Interviewer: A tryptophan flanked by glycines marks this site, on a loop near a hydrophobic helix. The target is a bacterial Pleckstrin homology domain-containing protein from Actinomycetes: MSEFALRYETWFRLPAVLLGMGPGVSGVTVGAAGVTVRMGWVFRAEIPLSSITSAGSDGGRVGGWGVHGFGGRWLVNGSSRGLVRLRIEPDARAAVLLVPVRLRELRISVEQPQALLAALGRPA

The binder is a nanobody, numbered sequentially rather than by an antibody scheme, starting as: QLQLVESGGGLVQAGGSLRLSCTASGSTIMMGWFRQGPGKEREFVAVILTGSGNTYYVDSVKGRFTISRDNAKNTLYLQMNSLKSEDTAVYYCAAVPRGLNISFYWGKGTRVTVSS

Predicted structure:
Amino acid sequence: MSEFALRYETWFRLPAVLLGMGPGVSGVTVGAAGVTVRMGWVFRAEIPLSSITSAGSDGGRVGGWGVHGFGGRWLVNGSSRGLVRLRIEPDARAAVLLVPVRLRELRISVEQPQALLAALGRPA
Amino acid sequence: QLQLVESGGGLVQAGGSLRLSCTASGSTIMMGWFRQGPGKEREFVAVILTGSGNTYYVDSVKGRFTISRDNAKNTLYLQMNSLKSEDTAVYYCAAVPRGLNISFYWGKGTRVTVSS
Repeated sequence: MSEFALRYETWFRLPAVLLGMGPGVSGVTVGAAGVTVRMGWVFRAEIPLSSITSAGSDGGRVGGWGVHGFGGRWLVNGSSRGLVRLRIEPDARAAVLLVPVRLRELRISVEQPQALLAALGRPA
Repeated sequence: QLQLVESGGGLVQAGGSLRLSCTASGSTIMMGWFRQGPGKEREFVAVILTGSGNTYYVDSVKGRFTISRDNAKNTLYLQMNSLKSEDTAVYYCAAVPRGLNISFYWGKGTRVTVSS
């Protein structure tokens, strides 16, 4: 089982802690059964490894910091750097503020994006 | 989509004061001010929790800056007193909207230049 820290900008750390989304309660866990993503109490996803159809580095821009999404596409980030994009088919289950949402694409900021990709079996 | 409009920036002498304003287009759970000086990373200045009214400041501005909010006008303020040259930066209003999108959104920024 491998754990990967979310990446946070220095300026975002205190606001994230105040929102219950800080580094100490957030992370990505890769295990034999799948991938768990948490950003505090605000976001949780359970993604079967067999459902991850692609995973790679993401150089795209972000429109915000925290958790936001629409139409099964979610951005979970504390930073504009270290982004990894997962495409998921069939849709995984996730929750935002305990409200169930569908998850077909996830963008996440992590401290070690290449290590996460290697753990998912991509560019090892 | 939450929109944020800042105003009140300008040129001011060291030791002077300036008041920044920011109007939000919708309901928020947190609002704040951040700044980015020349050649520096963006840094936290102050935030206010919309519900409780609790405020938090970076140490370098405590006692000099005051964050406040007018709920009726949905407007955030930053009163900046005893300004120093190191306070020179673009100041950004930021907010977290009420709803499922728990994410910080930014205004375009307002420039503050503190001359000696």

How are mutants compared?

Designer: Each is set against the baseline, the best design so far. The structures, and whether a mutation helps, hurts or preserves binding, are computed rather than measured.

Interviewer: The binder's Phe104 rests against the target's helical Phe12 and Pro15. How would you characterise methionine in its place?

Designer: Predicted binding improves, making this the baseline. Methionine keeps both contacts and the backbone hydrogen bond to target Trp65. Its flexible chain may fit the helix more comfortably.

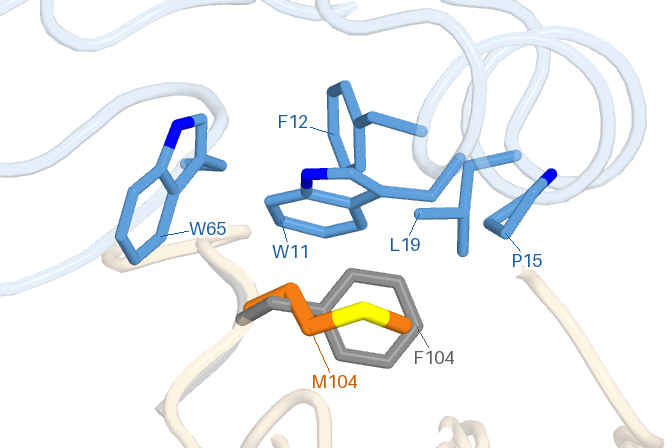
Methionine (orange) in place of Phe104 (gray), with target Phe12, Pro15 and Trp65 in blue. Throughout, dashed lines are the polar contacts of just the one model drawn; only those that persist from model to model count as bonds in the text.

Interviewer: Binder Ile102 touches target Met21, Val42 and Leu97. Does valine in its place make a stronger or weaker binder?

Designer: Stronger, by prediction, so valine joins the baseline. Those contacts and the backbone bond to target Val67 persist, suggesting that the hydrophobic pocket suits a slightly smaller side chain.

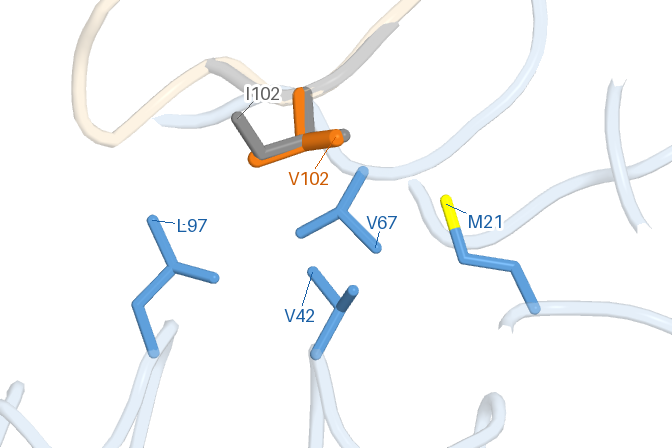
Valine in place of Ile102, with target Met21, Val42 and Leu97.

Interviewer: Could phenylalanine back in place of Met104, against target Phe12 and Pro15, give a tighter hold?

Designer: No, the modelled hold is far looser, so methionine stays. The ring keeps the same partners, but binder Met30 loses target Pro15, and binder Tyr105 loses target Gly63. Its bulk may displace its neighbours.

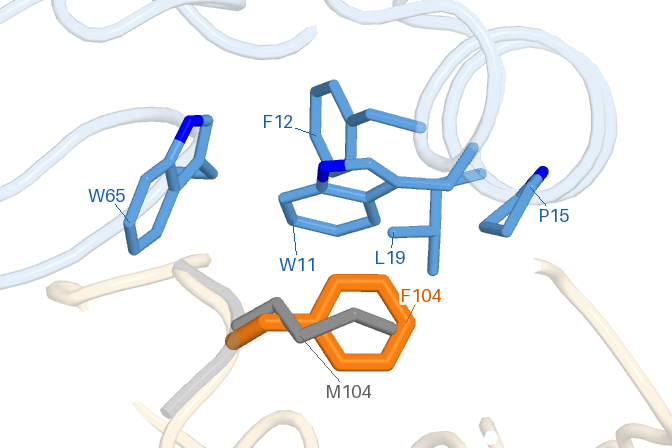
Phenylalanine in place of Met104, with target Phe12, Pro15 and Trp65.

Interviewer: Binder Ser103 hydrogen-bonds to the target's Trp65 backbone and touches its Gly66. Is binding tighter or looser with glycine instead?

Designer: Much looser, as computed. Glycine hardly reaches the loop, and binder Tyr105 loses target Gly63 and His68. Added flexibility may unsettle this stretch.

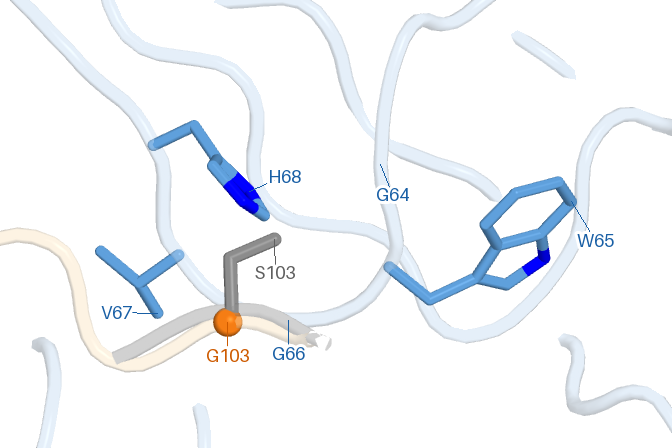
Glycine in place of Ser103, with target Trp65 and Gly66.

Interviewer: Leucine in place of Met104, which meets target Phe12 and Pro15: good idea or bad?

Designer: Neither, really. Predicted binding holds steady, and methionine stays. Leucine loses Pro15 but keeps Phe12 and the backbone bond, which apparently suffices.

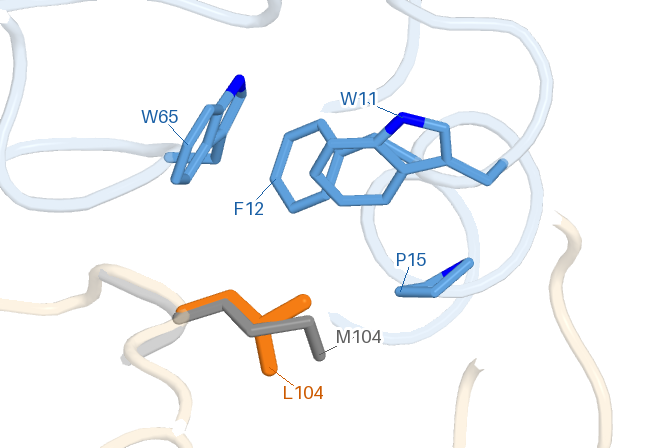
Leucine in place of Met104, with target Phe12 and Pro15.

Interviewer: Binder Val102 sits among target Met21, Val42 and Leu97. What is the outcome with serine in its place?

Designer: Severely impaired binding is predicted. The backbone bond survives, but all three packing contacts vanish. A small polar group probably cannot fill this greasy pocket.

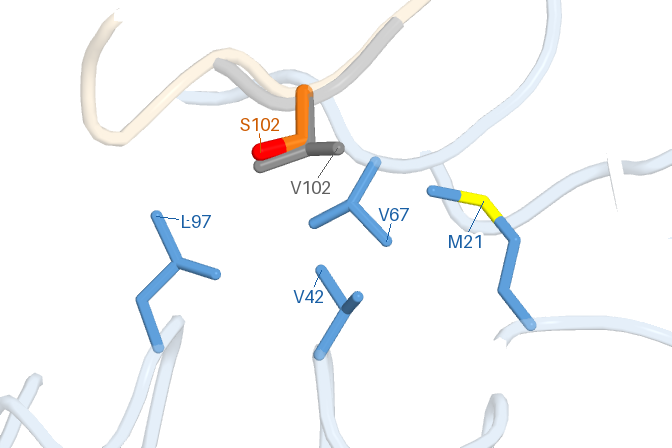
Serine in place of Val102, with target Met21, Val42 and Leu97.

Interviewer: Binder Asn101 touches the target's His68 and hydrogen-bonds to its Gly69 backbone. Stronger or weaker with tyrosine there?

Designer: Neither; it is modelled about on par, and the baseline stands. Tyrosine lies against target Val67 and His68 without that bond. Binder Val102 gains target Leu19 while binder Leu100 loses its contacts, so gains and losses may cancel.

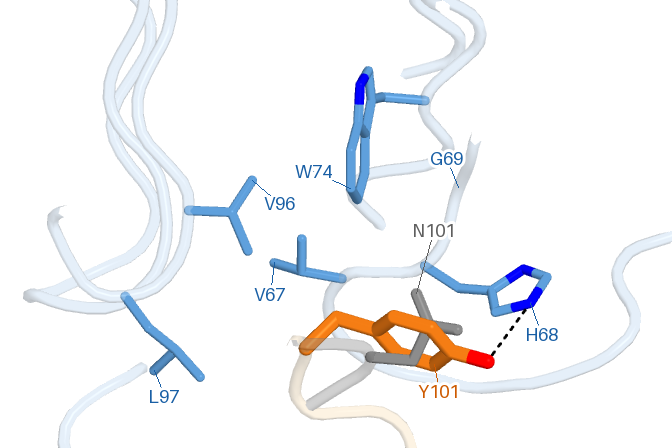
Tyrosine in place of Asn101, with target Val67, His68 and Gly69.

Interviewer: Binder Tyr56 leans on Leu18 of the target helix. Could methionine in its place tighten the hold?

Designer: No, a much looser hold is expected. Methionine only grazes Leu18, which probably needs the ring's broad face.

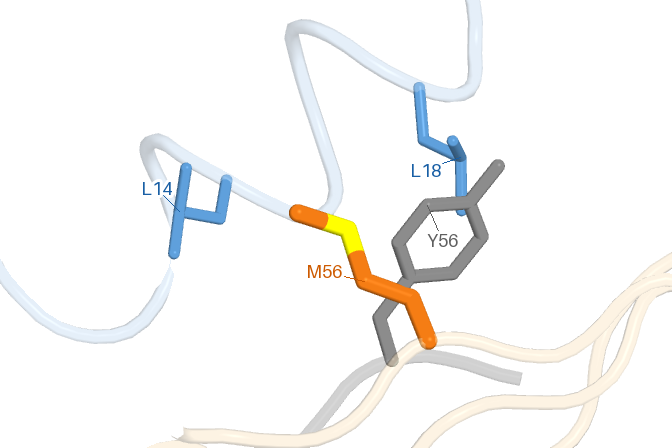
Methionine in place of Tyr56, with target Leu14 and Leu18.

Interviewer: Binder Gly99 just brushes target Leu97. Is the mutant with valine there tighter or looser than the baseline?

Designer: Far looser, in the prediction. Valine also just brushes Leu97, so the contacts don't explain it. Perhaps the binder's loop needs a backbone shape that glycine adopts more easily.

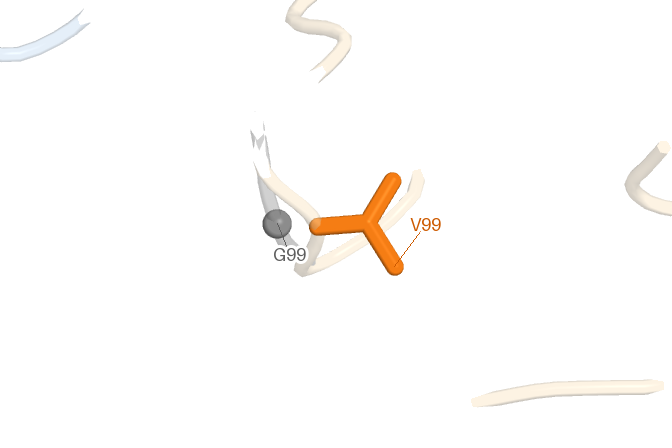
Valine in place of Gly99, with no target residue near enough to draw.

Interviewer: Leucine in place of Ser103, beside target Trp65 and Gly66: good or bad for binding?

Designer: Bad; computed binding drops sharply. Leucine touches target Gly64, Trp65, Gly66 and His68, but serine's hydrogen bond goes, along with binder Tyr105's contacts. The added packing seems too little to compensate.

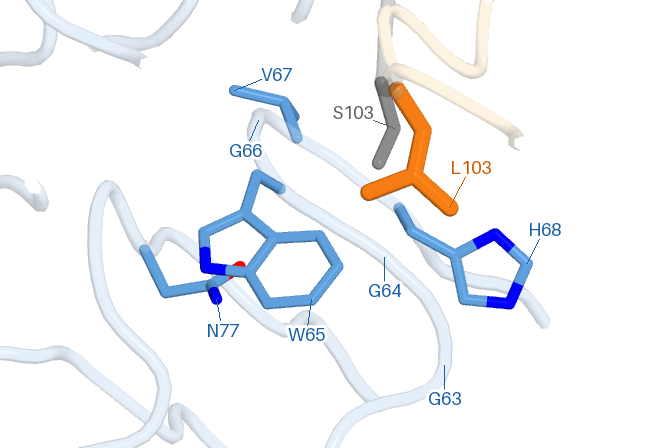
Leucine in place of Ser103, with target Gly64, Trp65, Gly66 and His68.

Interviewer: Describe the effect of leucine in place of Val102, in the target's Met21, Val42 and Leu97 pocket.

Designer: Predicted binding is impaired. Leucine keeps the backbone bond and two partners but loses Met21. The pocket appears to select for shape as well as hydrophobicity.

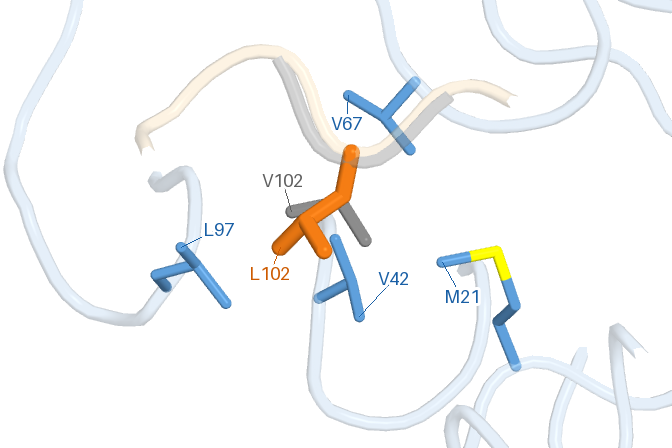
Leucine in place of Val102, with target Met21, Val42 and Leu97.

Interviewer: Binder Leu100 covers target Val96, Leu97 and Val99. Is a mutant with serine there stronger or weaker?

Designer: About level, by prediction, so leucine stays. Serine scarcely meets that patch, and some nearby contacts lapse too. The contacts don't explain this tolerance, though the patch may contribute little.

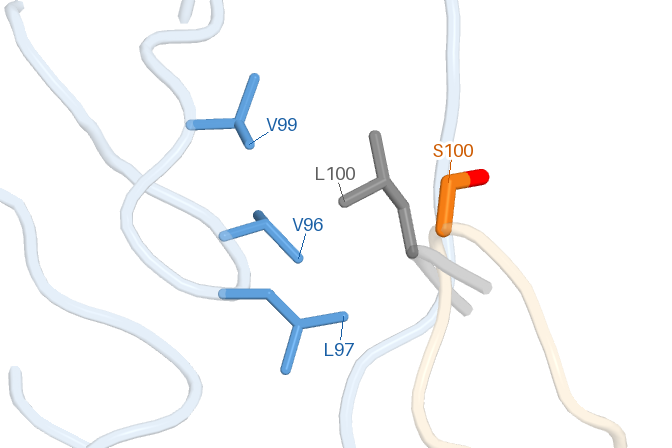
Serine in place of Leu100, with target Val96, Leu97 and Val99.

Interviewer: Could glutamine in place of Ser103, the hydrogen-bond partner of target Trp65, grip more tightly?

Designer: No, the modelled grip is far looser. Glutamine reaches target Gly64, Trp65 and His68 without replacing that bond, and binder Asn101 trades its bond to target Gly69 for His68. A flexible polar chain may pack too poorly here.

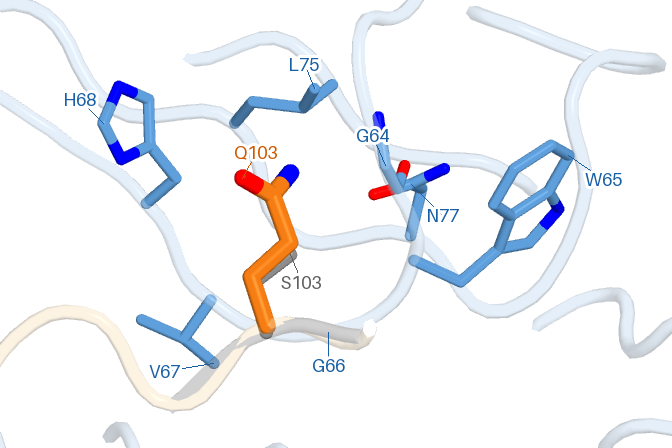
Glutamine in place of Ser103, with target Gly64, Trp65 and His68.

Interviewer: And glutamate in place of Ser103, against those same target residues, Trp65 and Gly66: tighter or looser?

Designer: Much looser, as computed. Glutamate touches target Gly64 and hydrogen-bonds to target His68, but the Trp65 bond is gone. Partly burying a charge may cost more than the new bond returns.

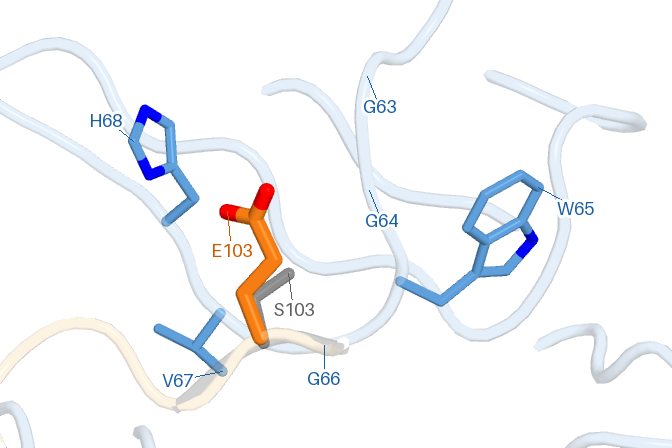
Glutamate in place of Ser103, with target Gly64, Trp65 and His68.

Interviewer: Binder Met30 spans target Pro15, Leu18 and Leu19. Valine in its place: good idea or bad?

Designer: Bad; expected binding falls steeply. No reliable pose emerges, so the new contacts are unknown. Valine may be too short to span that helix face.

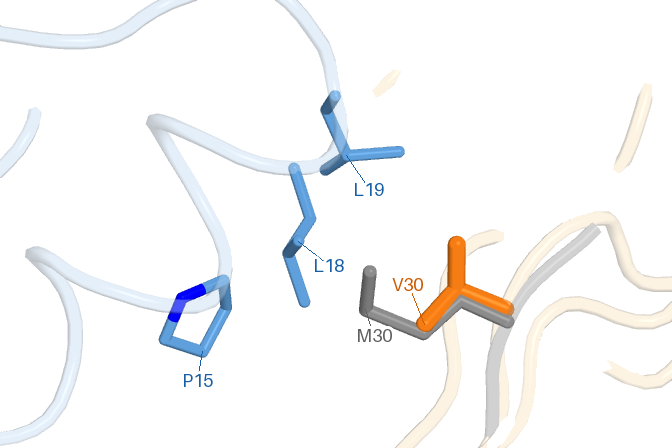
Valine in place of Met30, with target Pro15, Leu18 and Leu19.

Interviewer: How does binding fare with glycine in place of Tyr56, which rests on target Leu18?

Designer: It is greatly impaired in the model. Glycine makes no lasting target contact, again suggesting that the ring's cover of Leu18 matters.

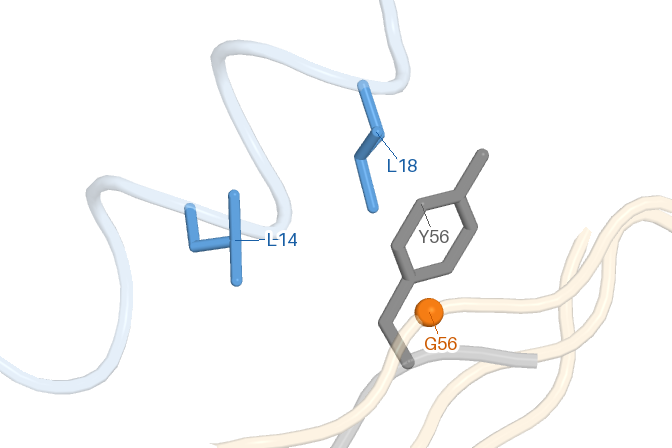
Glycine in place of Tyr56, with target Leu14 and Leu18.

Interviewer: Take phenylalanine in place of Ser103, which bonds to the target's Trp65 and touches its Gly66. Stronger or weaker?

Designer: Stronger, by prediction, and it becomes the baseline. The ring lies along the target from Gly63 through His68 and reaches its Leu75. Serine's bond and binder Tyr105's contacts are lost, but a flat ring on this glycine-rich stretch probably repays them as the other replacements cannot.

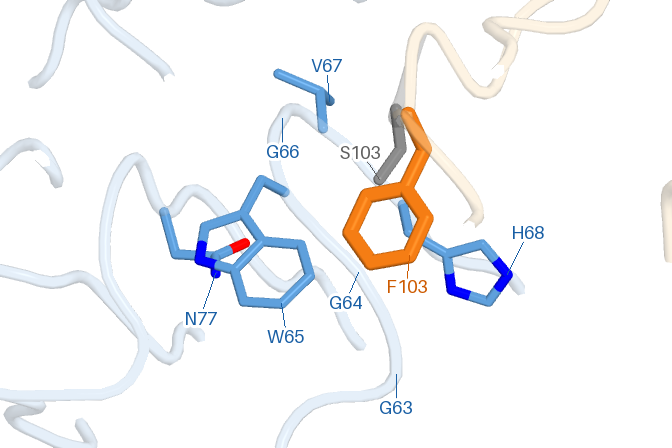
Phenylalanine in place of Ser103, with target Gly63 through His68.

Interviewer: Which design is best overall?

Designer: The one with valine in place of Ile102, phenylalanine in place of Ser103 and methionine in place of Phe104. It is predicted to bind far better than the start, with a confidently modelled interface: QLQLVESGGGLVQAGGSLRLSCTASGSTIMMGWFRQGPGKEREFVAVILTGSGNTYYVDSVKGRFTISRDNAKNTLYLQMNSLKSEDTAVYYCAAVPRGLNVFMYWGKGTRVTVSS

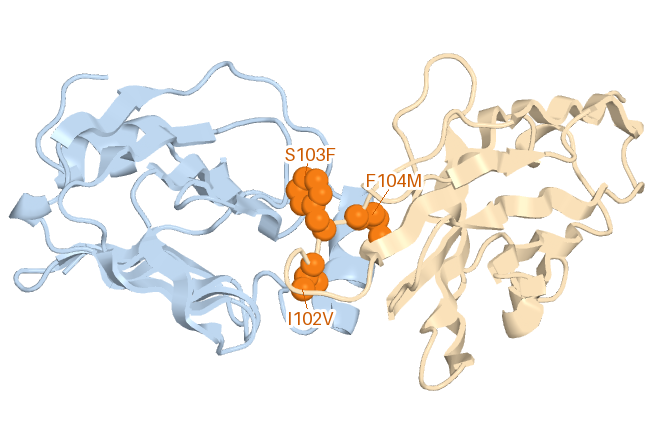
The final complex, with the target pale blue, the binder pale orange and mutated side chains as orange spheres.

Interviewer: So what does this target want from a binder?

Designer: The predictions favor backbone hydrogen bonds from binder positions 102 and 104 to target Val67 and Trp65. Along that binder stretch, they prefer compact, hydrophobic valine at 102, a phenylalanine ring at 103, and methionine or leucine at 104. They also favor keeping the binder's Gly99, and its long Met30 and aromatic Tyr56 against the target helix. Binder Phe34, Arg42, Phe44 and Trp106 meet that helix too, but are untested.

Binder positions 100 and 101 each tolerate the one mutation tried. The predictions disfavor serine or leucine at 102, phenylalanine at 104, and giving up serine's hydrogen bond at 103 without broad packing in return.